# Editing an antibody against a bacterial ferredoxin

The target is a bacterial ferredoxin: MSYFQHHVFFCLNQRDKGESCCANLGAEAAFDHMKSRVKALKLNKNHEVRINRAGCLDRCELGPVMVVYPETIWYQFVDNDDIDEIIESHLVNGKPVERLMV

The starting binder is an antibody Fv: VH: QVQLQQSGPRLVRPSQTLSLTCAISGDSSSSSVDVLSWIRQSPSRGLEWLGRTYSKNPEYDDYAVSVKSRITVNPDTSRNQFTLQLNSVTPEDTALYYCARPDLEIDDSVHTFDYWGQGTLVTVSS VL: QSALTQPASVSGSPGQSITISCTGTSSNGRYLNLVSWYQQHPDKAPKVLLYEVSKRLSGVSSRFSGSKSGNTASLTISGLQAEDQADYHCSSLASVTEVVFGGGTKLTVL

The predicted pose of the binder on its target:
Amino acid sequence: MSYFQHHVFFCLNQRDKGESCCANLGAEAAFDHMKSRVKALKLNKNHEVRINRAGCLDRCELGPVMVVYPETIWYQFVDNDDIDEIIESHLVNGKPVERLMV
Amino acid sequence: QVQLQQSGPRLVRPSQTLSLTCAISGDSSSSSVDVLSWIRQSPSRGLEWLGRTYSKNPEYDDYAVSVKSRITVNPDTSRNQFTLQLNSVTPEDTALYYCARPDLEIDDSVHTFDYWGQGTLVTVSS
Amino acid sequence: QSALTQPASVSGSPGQSITISCTGTSSNGRYLNLVSWYQQHPDKAPKVLLYEVSKRLSGVSSRFSGSKSGNTASLTISGLQAEDQADYHCSSLASVTEVVFGGGTKLTVL
């Protein structure tokens, strides 16, 4: 069993030249949004949900991505509504969001 | 002492826009709280949360599904105020309207309302 | 969406204990760990008593306590006093973004 029920990693890789495959696509804003929502829902307690930054996850050609463990489910997202849907459906209700999977 | 003072008309005609203002006083603009909600109360529907706005981060605003197409909440940080606009009102929008906000120093919850305005009874009729 | 369900009224005599329930649906009951309770006297705005099920605001009497079991949160008032006569509302979330209230419970102190 993983230490958290859901552990989410955002690709926030940024190179020294200010270039980033995921950061240039709004991944930092999405990370901040998800972390704020998870905290407001108190999901960040009792080892339920953890949200972390990660470097390049080697899938940046798909746009901004995150991966959720232990399920090993990768999501592509566009806006905060997508983030809220992932939280509601997957992190709260245990049902992955199939339309956002990659 | 933080106080929320409401103002606005008490009678609105159907199809018009309901507009209410909530002014914050007693805690200088240096307050860390920058979120405010509007909640209404009627005998038939009880308390209904309408939405919230974050004055420094309006992209994070949230609105109740039932009113999302008709509602706008606008902060005015220069006047320490928030304005509710509800478009295309009907008699079903008749209610006692409150502004309310959390105090994250007290209970670390954006969903818990520690301060409430005095309420404004708005009647929507011909 | 669906409101939280509360009994319309409850009553008790001074000194007794009473409990007010707040029951969620399958969709909003999952957020009951975030339930708050408000007291509202006539012609007054609601005043928060408890948040996150059982956490009491500073200055709120220890006679007010909260609990949750399954899909139902409860407010218990022990040692009823005449001043406890009021409306009581629970609130939680209907979704990640939307706050929802119960229908309210009128407490009568006999």

HC and LC mark the antibody's heavy and light chains, each numbered sequentially rather than by an antibody scheme. Residues without a chain label belong to the target. Every structure and binding effect here is computed, not measured.

The site is mostly helical. Nonpolar A40, L41, I87 and V92 lie among charged R37, D84 and E88, with K42 on a loop. In the starting complex, the light chain covers L41 and residues between D84 and N93, while the heavy chain meets H33, R37 and A40. Both chains reach K42. Each round edits the best design so far, called the working design.

## Round 1: HC P58T + LC V96I

HC P58, in CDR-H2, has no steady target contact. LC V96, in CDR-L3, nestles against L41, D84, I87 and E88. Per the model, the pair probably enhances recognition of the target, and both edits are kept.

LC I96 has the same neighbors, though its backbone hydrogen bond to E88 disappears, and HC T58 finds no partner. The larger isoleucine may fill the space by L41 and I87 better, but neither edit is tested alone.

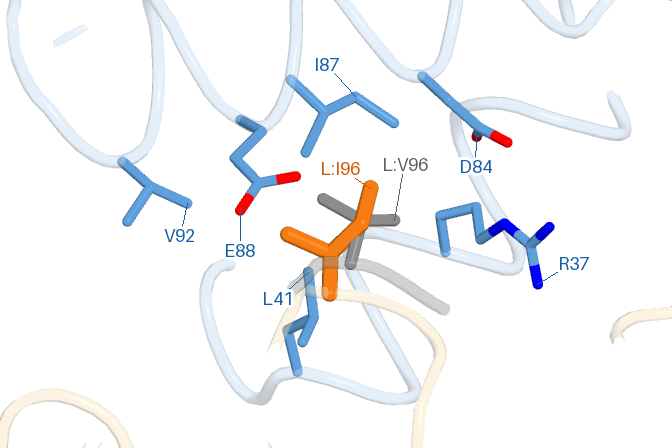
LC V96I near L41, D84, I87 and E88, with the old side chain gray, the new one orange and target residues blue. Here and below, any dashes link polar atoms that lie close in one sampled model; the text goes by what most predictions agree on, which may be fewer bonds.

## Round 2: HC Y60F

HC Y60, in CDR-H2, rests against H33, and this edit removes its hydroxyl. The variant is predicted to bind about as tightly as the working design and is not adopted.

The ring still meets H33 and adds S36, suggesting that the hydroxyl contributes little.

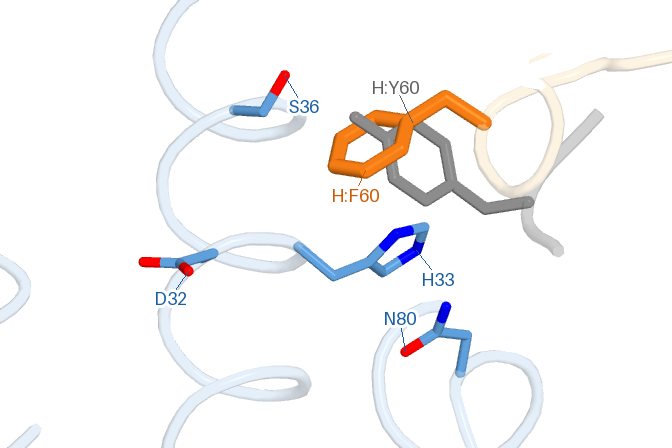
HC Y60F beside H33 and S36.

## Round 3: LC L34F

LC L34, in CDR-L1, lies against L41 and K42. Put simply, phenylalanine here makes the modelled binder stick less tightly, so leucine stays.

The ring keeps L41 but loses K42, which also loses its packing with LC E52 and a salt bridge with HC D107. The added bulk probably unsettles the residues around this lysine.

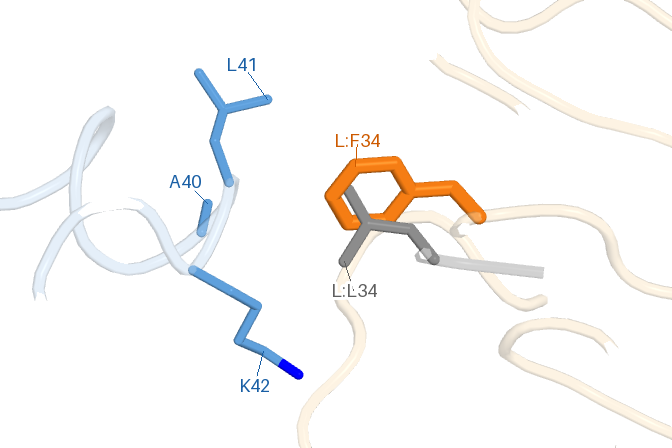
LC L34F with A40, L41 and K42.

## Round 4: HC H111Q + LC L93V + LC I96N + LC T97Q

HC H111, in CDR-H3, sits on A40. In CDR-L3, LC I96 covers the patch around L41 and I87, LC L93 grazes L41, and LC T97 brushes R37 and D84. Once these edits are introduced, the predicted interaction weakens sharply, and they are dropped.

The model cannot place the antibody reliably. A polar asparagine on that nonpolar patch is one suspect, but any of the four edits could contribute.

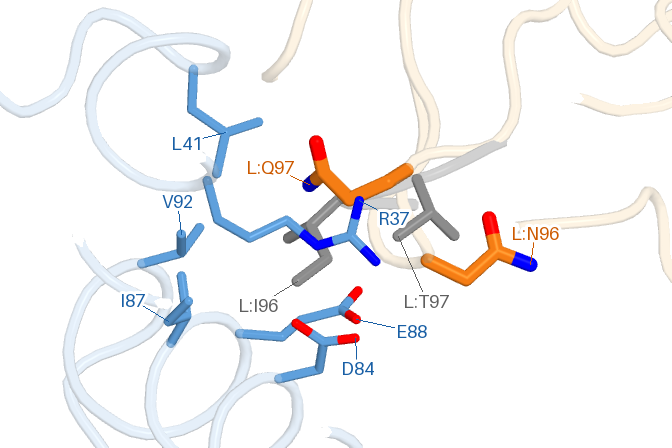
LC I96N + LC T97Q, laid onto the earlier design's pose, near R37, L41, D84 and I87.

## Round 5: HC S109N + LC R30Q + LC Y31R + LC L34F

HC S109, in CDR-H3, skims A40 and K42. In CDR-L1, LC R30 hydrogen bonds to N93, LC Y31 does so to E88, and LC L34 contacts L41 and K42. The set is predicted to render the binder far less potent at binding and is discarded.

No dependable arrangement emerges. LC L34F is already unfavorable alone, and replacing two hydrogen-bonding residues in the same loop may compound the damage.

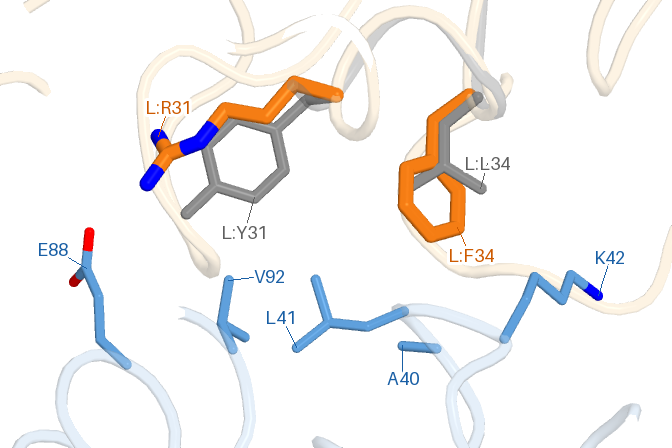
LC L34F + LC Y31R, laid onto the earlier design's pose, near L41, K42, E88 and V92.

## Round 6: LC R30G + LC L34V + LC S95R + LC I96L

LC R30 bonds to N93, LC S95 in CDR-L3 just reaches E88, and LC L34 and LC I96 both press on L41. The variant's computed grip loosens greatly, so the working design stands.

The binding position is again too uncertain to read contacts from. Reshaping both partners of L41 while removing the arginine may cost too much fit, even though valine and leucine remain nonpolar.

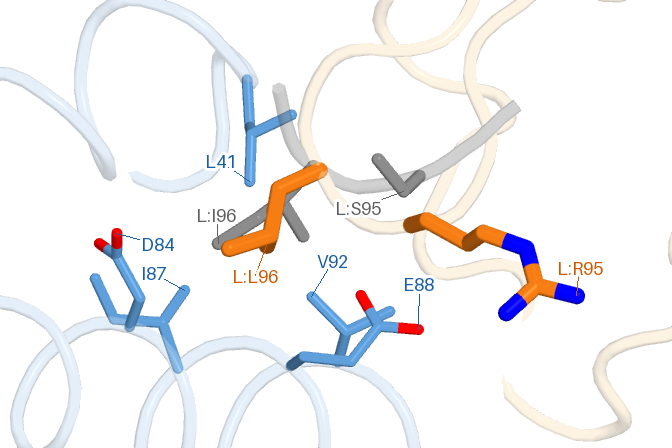
LC I96L + LC S95R with L41, D84, I87 and E88.

## Round 7: HC H111F

HC H111 leans on A40. Per the model, phenylalanine here probably improves recognition, and it joins the working design.

The new ring touches both A40 and L41, while HC D107 loses its salt bridge to K42. Histidine may simply suit this nonpolar spot poorly; the result does not show that reaching L41 is necessary.

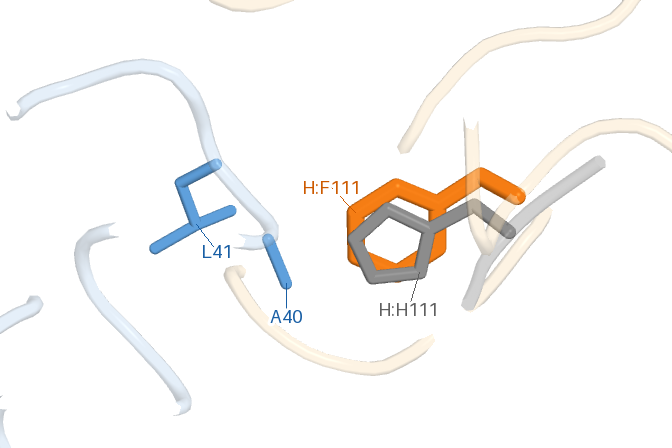
HC H111F beside A40 and L41.

## Round 8: HC Y54G + HC E59R + HC Y60F + LC S95K

In CDR-H2, HC Y54 grazes R37, HC E59 has no steady partner, and HC Y60 rests on H33. LC S95 lightly touches E88. The variant is predicted to bind more tightly than the working design, and all four edits carry forward.

HC F60 now lies along S36, R37 and A40, and LC I96 regains the backbone hydrogen bond to E88. The other three new residues make little or no contact. Since HC Y60F alone changed little, its companions probably matter, perhaps by letting the ring shift or by adding positive charge near E88.

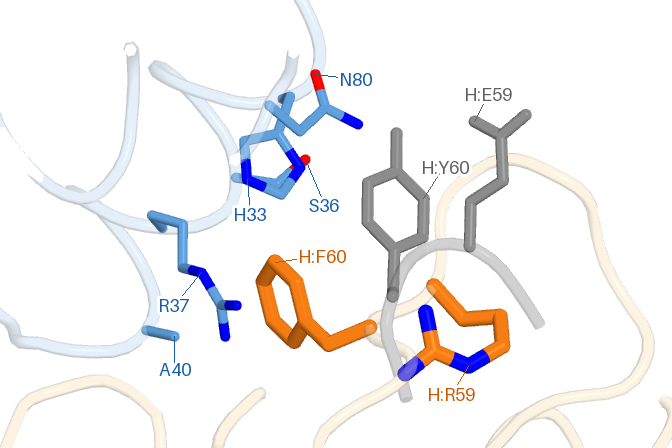
HC Y60F + HC E59R with H33, S36, R37 and A40.

## Round 9: HC F111Q

HC F111 spans A40 and L41. Once glutamine is introduced, the modelled interaction persists essentially unaltered, and phenylalanine stays.

Glutamine hydrogen bonds to the backbone of A40, and neighboring HC V110 settles against that alanine. Together they may make up for the missing ring.

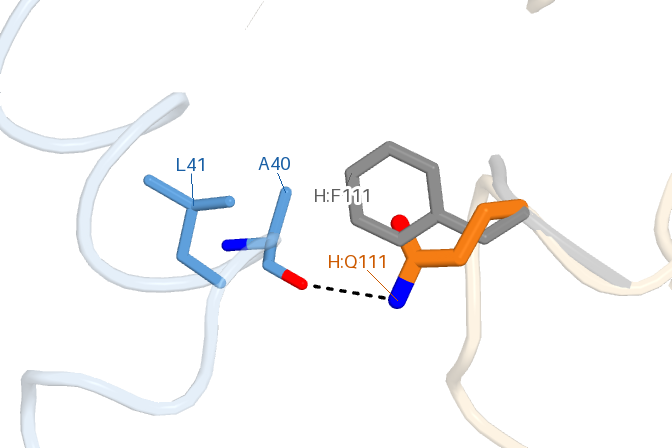
HC F111Q beside A40 and L41.

## Round 10: HC F60W + LC I96N

HC F60 covers S36, R37 and A40, while LC I96 sits among L41, D84, I87 and E88. The pair renders the binder far less potent in predicted binding and is rejected.

The antibody docks elsewhere, with HC W60 on F9, A54 and L57 and LC N96 hydrogen bonded to Q14 and D16. Changing two central packing residues probably undermines the original site, and the new contacts do not compensate.

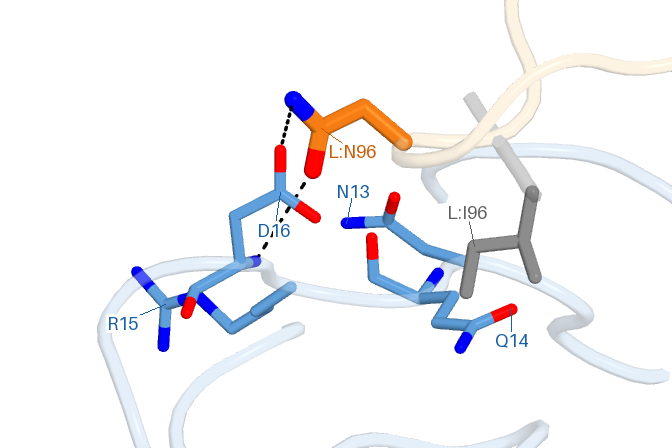
LC I96N near Q14 and D16, with the old binder laid onto the variant's pose.

## Round 11: LC R30K

LC R30 lies against V92 and N93, hydrogen bonding to N93 and the V92 backbone. The lysine variant's predicted grip neither tightens nor loosens appreciably, and arginine remains.

Lysine keeps everything except the bond to V92, so either long, basic side chain seems to serve.

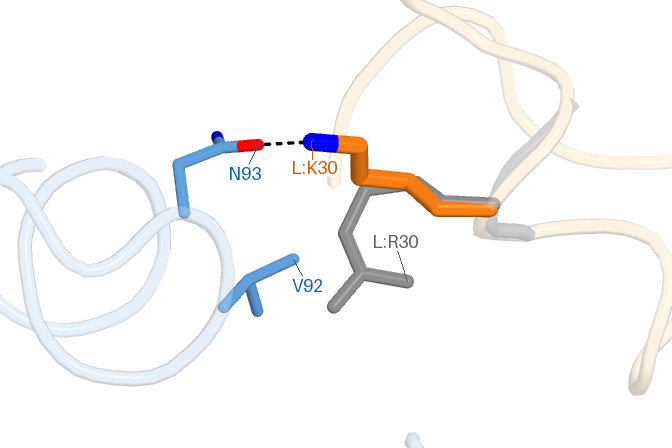
LC R30K with V92 and N93.

## Round 12: LC K95R

LC K95 makes only glancing contact with E88. Per the model, arginine probably leaves recognition intact, and the working design keeps lysine.

Arginine is just as peripheral and carries the same charge, which may be why little changes.

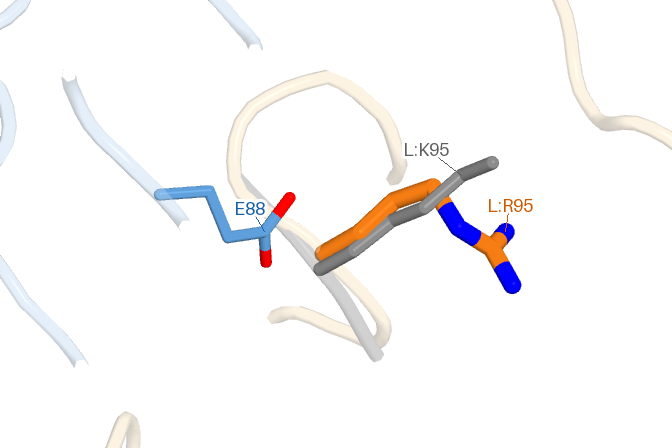
LC K95R near E88.

## Round 13: HC F111L

This edit swaps the ring of HC F111, on A40 and L41, for a smaller nonpolar side chain. The variant is expected to bind about as tightly as the working design and is set aside.

Leucine only brushes A40, but HC V110 again takes up contact there. As with glutamine, the loop appears able to compensate.

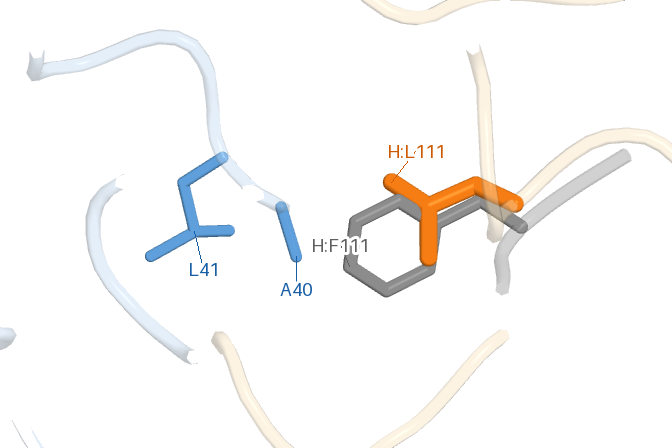
HC F111L beside A40 and L41.

## Round 14: HC F111T + LC K95H

HC F111 contacts A40 and L41, and LC K95 skims E88. Put simply, the pair makes the modelled binder stick less tightly, and neither edit is kept.

Threonine has no steady target contact, histidine still skims E88, and LC R30 loses its hydrogen bond to N93. Threonine may be too short, or the lost positive charge may matter; this round cannot separate the two.

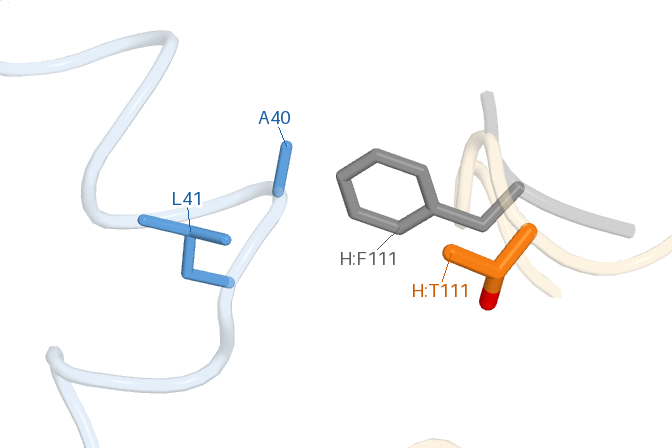
HC F111T beside A40 and L41.

## Round 15: HC T58S + LC T97W

In the working design, HC T58 now grazes S36 and LC T97 rests on D84. Once both edits are introduced, the computed interaction weakens severely, so both threonines stay.

Serine makes no steady contact, while tryptophan spreads over R37, L41 and D84. Meanwhile, the hydrogen bonds from LC R30 to N93 and LC Y31 to E88 vanish. The bulky ring may push the light chain out of position, although it is not tested alone.

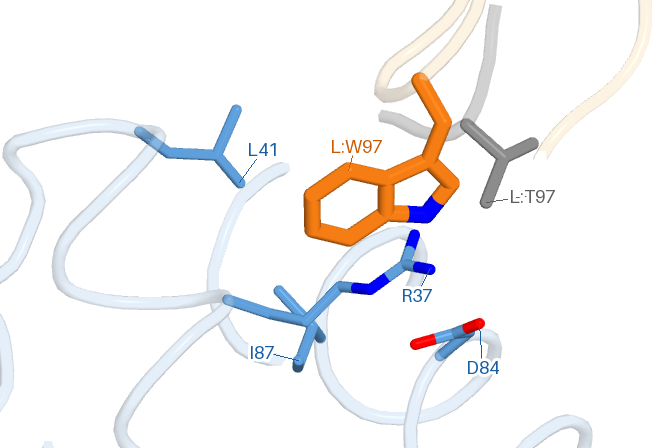
LC T97W with R37, L41, D84 and I87.

## Round 16: HC D108Y

HC D108, in CDR-H3, began with a salt bridge to K42 but now has no steady partner. Tyrosine renders the binder neither clearly more nor less potent in predicted binding and is not adopted.

It lies on K39 and A40, and its backbone hydrogen bonds to K42, while LC R30 loses its bond to V92. The contacts do not readily explain why these gains bring no benefit.

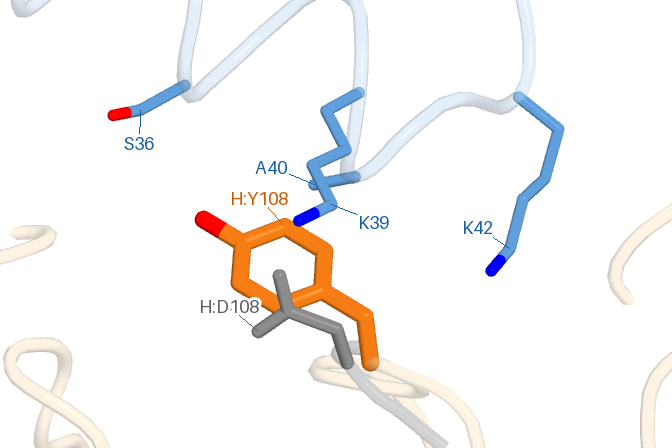
HC D108Y with K39, A40 and K42.

## Round 17: LC L34W + LC I96N

LC L34 and LC I96 both touch L41, and the isoleucine also meets D84, I87 and E88. The variant's predicted grip loosens drastically, and it is discarded.

The antibody relocates, placing LC W34 on L12, E28 and R53 and leaving LC N96 just within reach of Q14 and D16. Every variant containing LC I96N fares far worse, which suggests that the position needs a nonpolar residue, though other edits always accompany it.

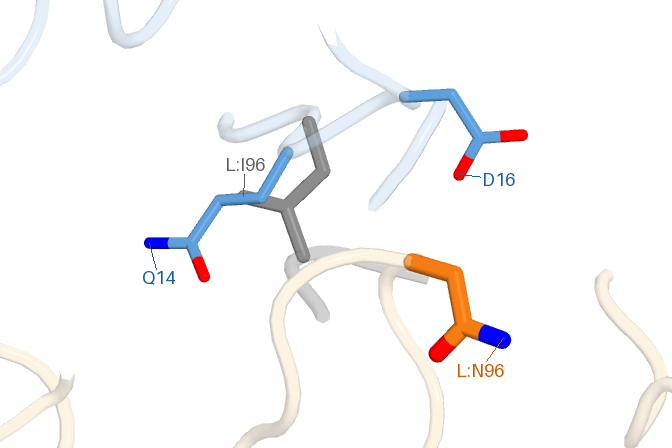
LC I96N near Q14 and D16, with the old binder laid onto the variant's pose.

## Round 18: LC E52D

LC E52, in CDR-L2, lies alongside K42 and forms a salt bridge with it. Per the model, aspartate probably leaves recognition intact, and glutamate is retained.

The shorter acid loses the packing but keeps the bridge, suggesting that length matters little while the charges can still pair.

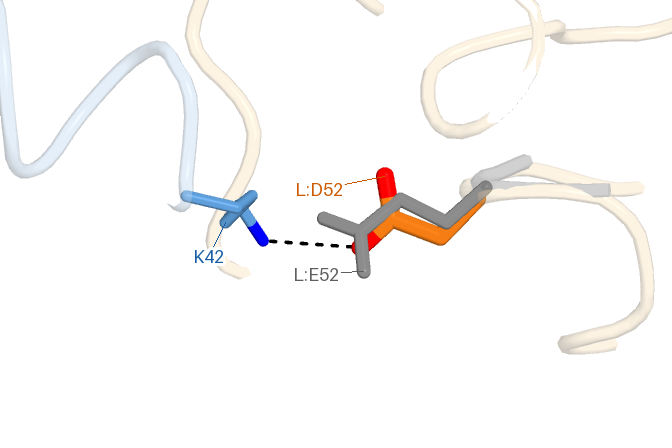
LC E52D beside K42.

## The final design

The best design comes from round 8 and carries HC Y54G + HC P58T + HC E59R + HC Y60F + HC H111F + LC S95K + LC V96I. It is predicted to bind far better than the start, and the model is confident in its interface.

Its sequence is: VH: QVQLQQSGPRLVRPSQTLSLTCAISGDSSSSSVDVLSWIRQSPSRGLEWLGRTGSKNTRFDDYAVSVKSRITVNPDTSRNQFTLQLNSVTPEDTALYYCARPDLEIDDSVFTFDYWGQGTLVTVSS VL: QSALTQPASVSGSPGQSITISCTGTSSNGRYLNLVSWYQQHPDKAPKVLLYEVSKRLSGVSSRFSGSKSGNTASLTISGLQAEDQADYHCSSLAKITEVVFGGGTKLTVL

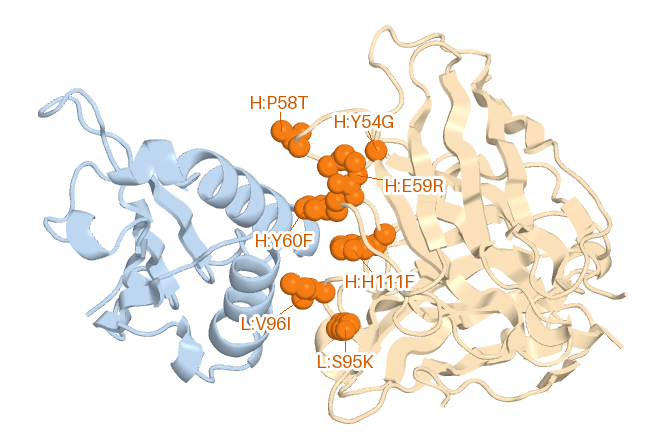
The final complex, with the target pale blue, the binder pale orange and side chains that differ from the start as orange spheres.

## What this ferredoxin wants from a binder

The predictions favor medium-sized nonpolar side chains around L41: isoleucine at LC 96 and leucine at LC 34. Phenylalanine at HC 60 covers S36, R37 and A40 when accompanied by the other edits of round 8. At HC 111, phenylalanine beats histidine, and glutamine or leucine does about as well as phenylalanine.

Around this core, the favored design keeps a polar rim. LC 30 offers N93 a long, basic side chain, LC Y31 hydrogen bonds to E88, an acid at LC 52 pairs with K42, and framework residue HC D62 pairs with R37. Lysine and arginine serve equally at LC 95, near E88.

The predictions argue against phenylalanine at LC 34. On the less direct evidence of combined edits, they also disfavor asparagine at LC 96, tryptophan at LC 34, LC 97 or HC 60, the pairing of HC F111T with LC K95H, and replacing several light-chain contacts at once. Extra contacts alone do not ensure better predicted binding, so the safer edits preserve both the fit around L41 and the hydrogen bonds to E88 and N93.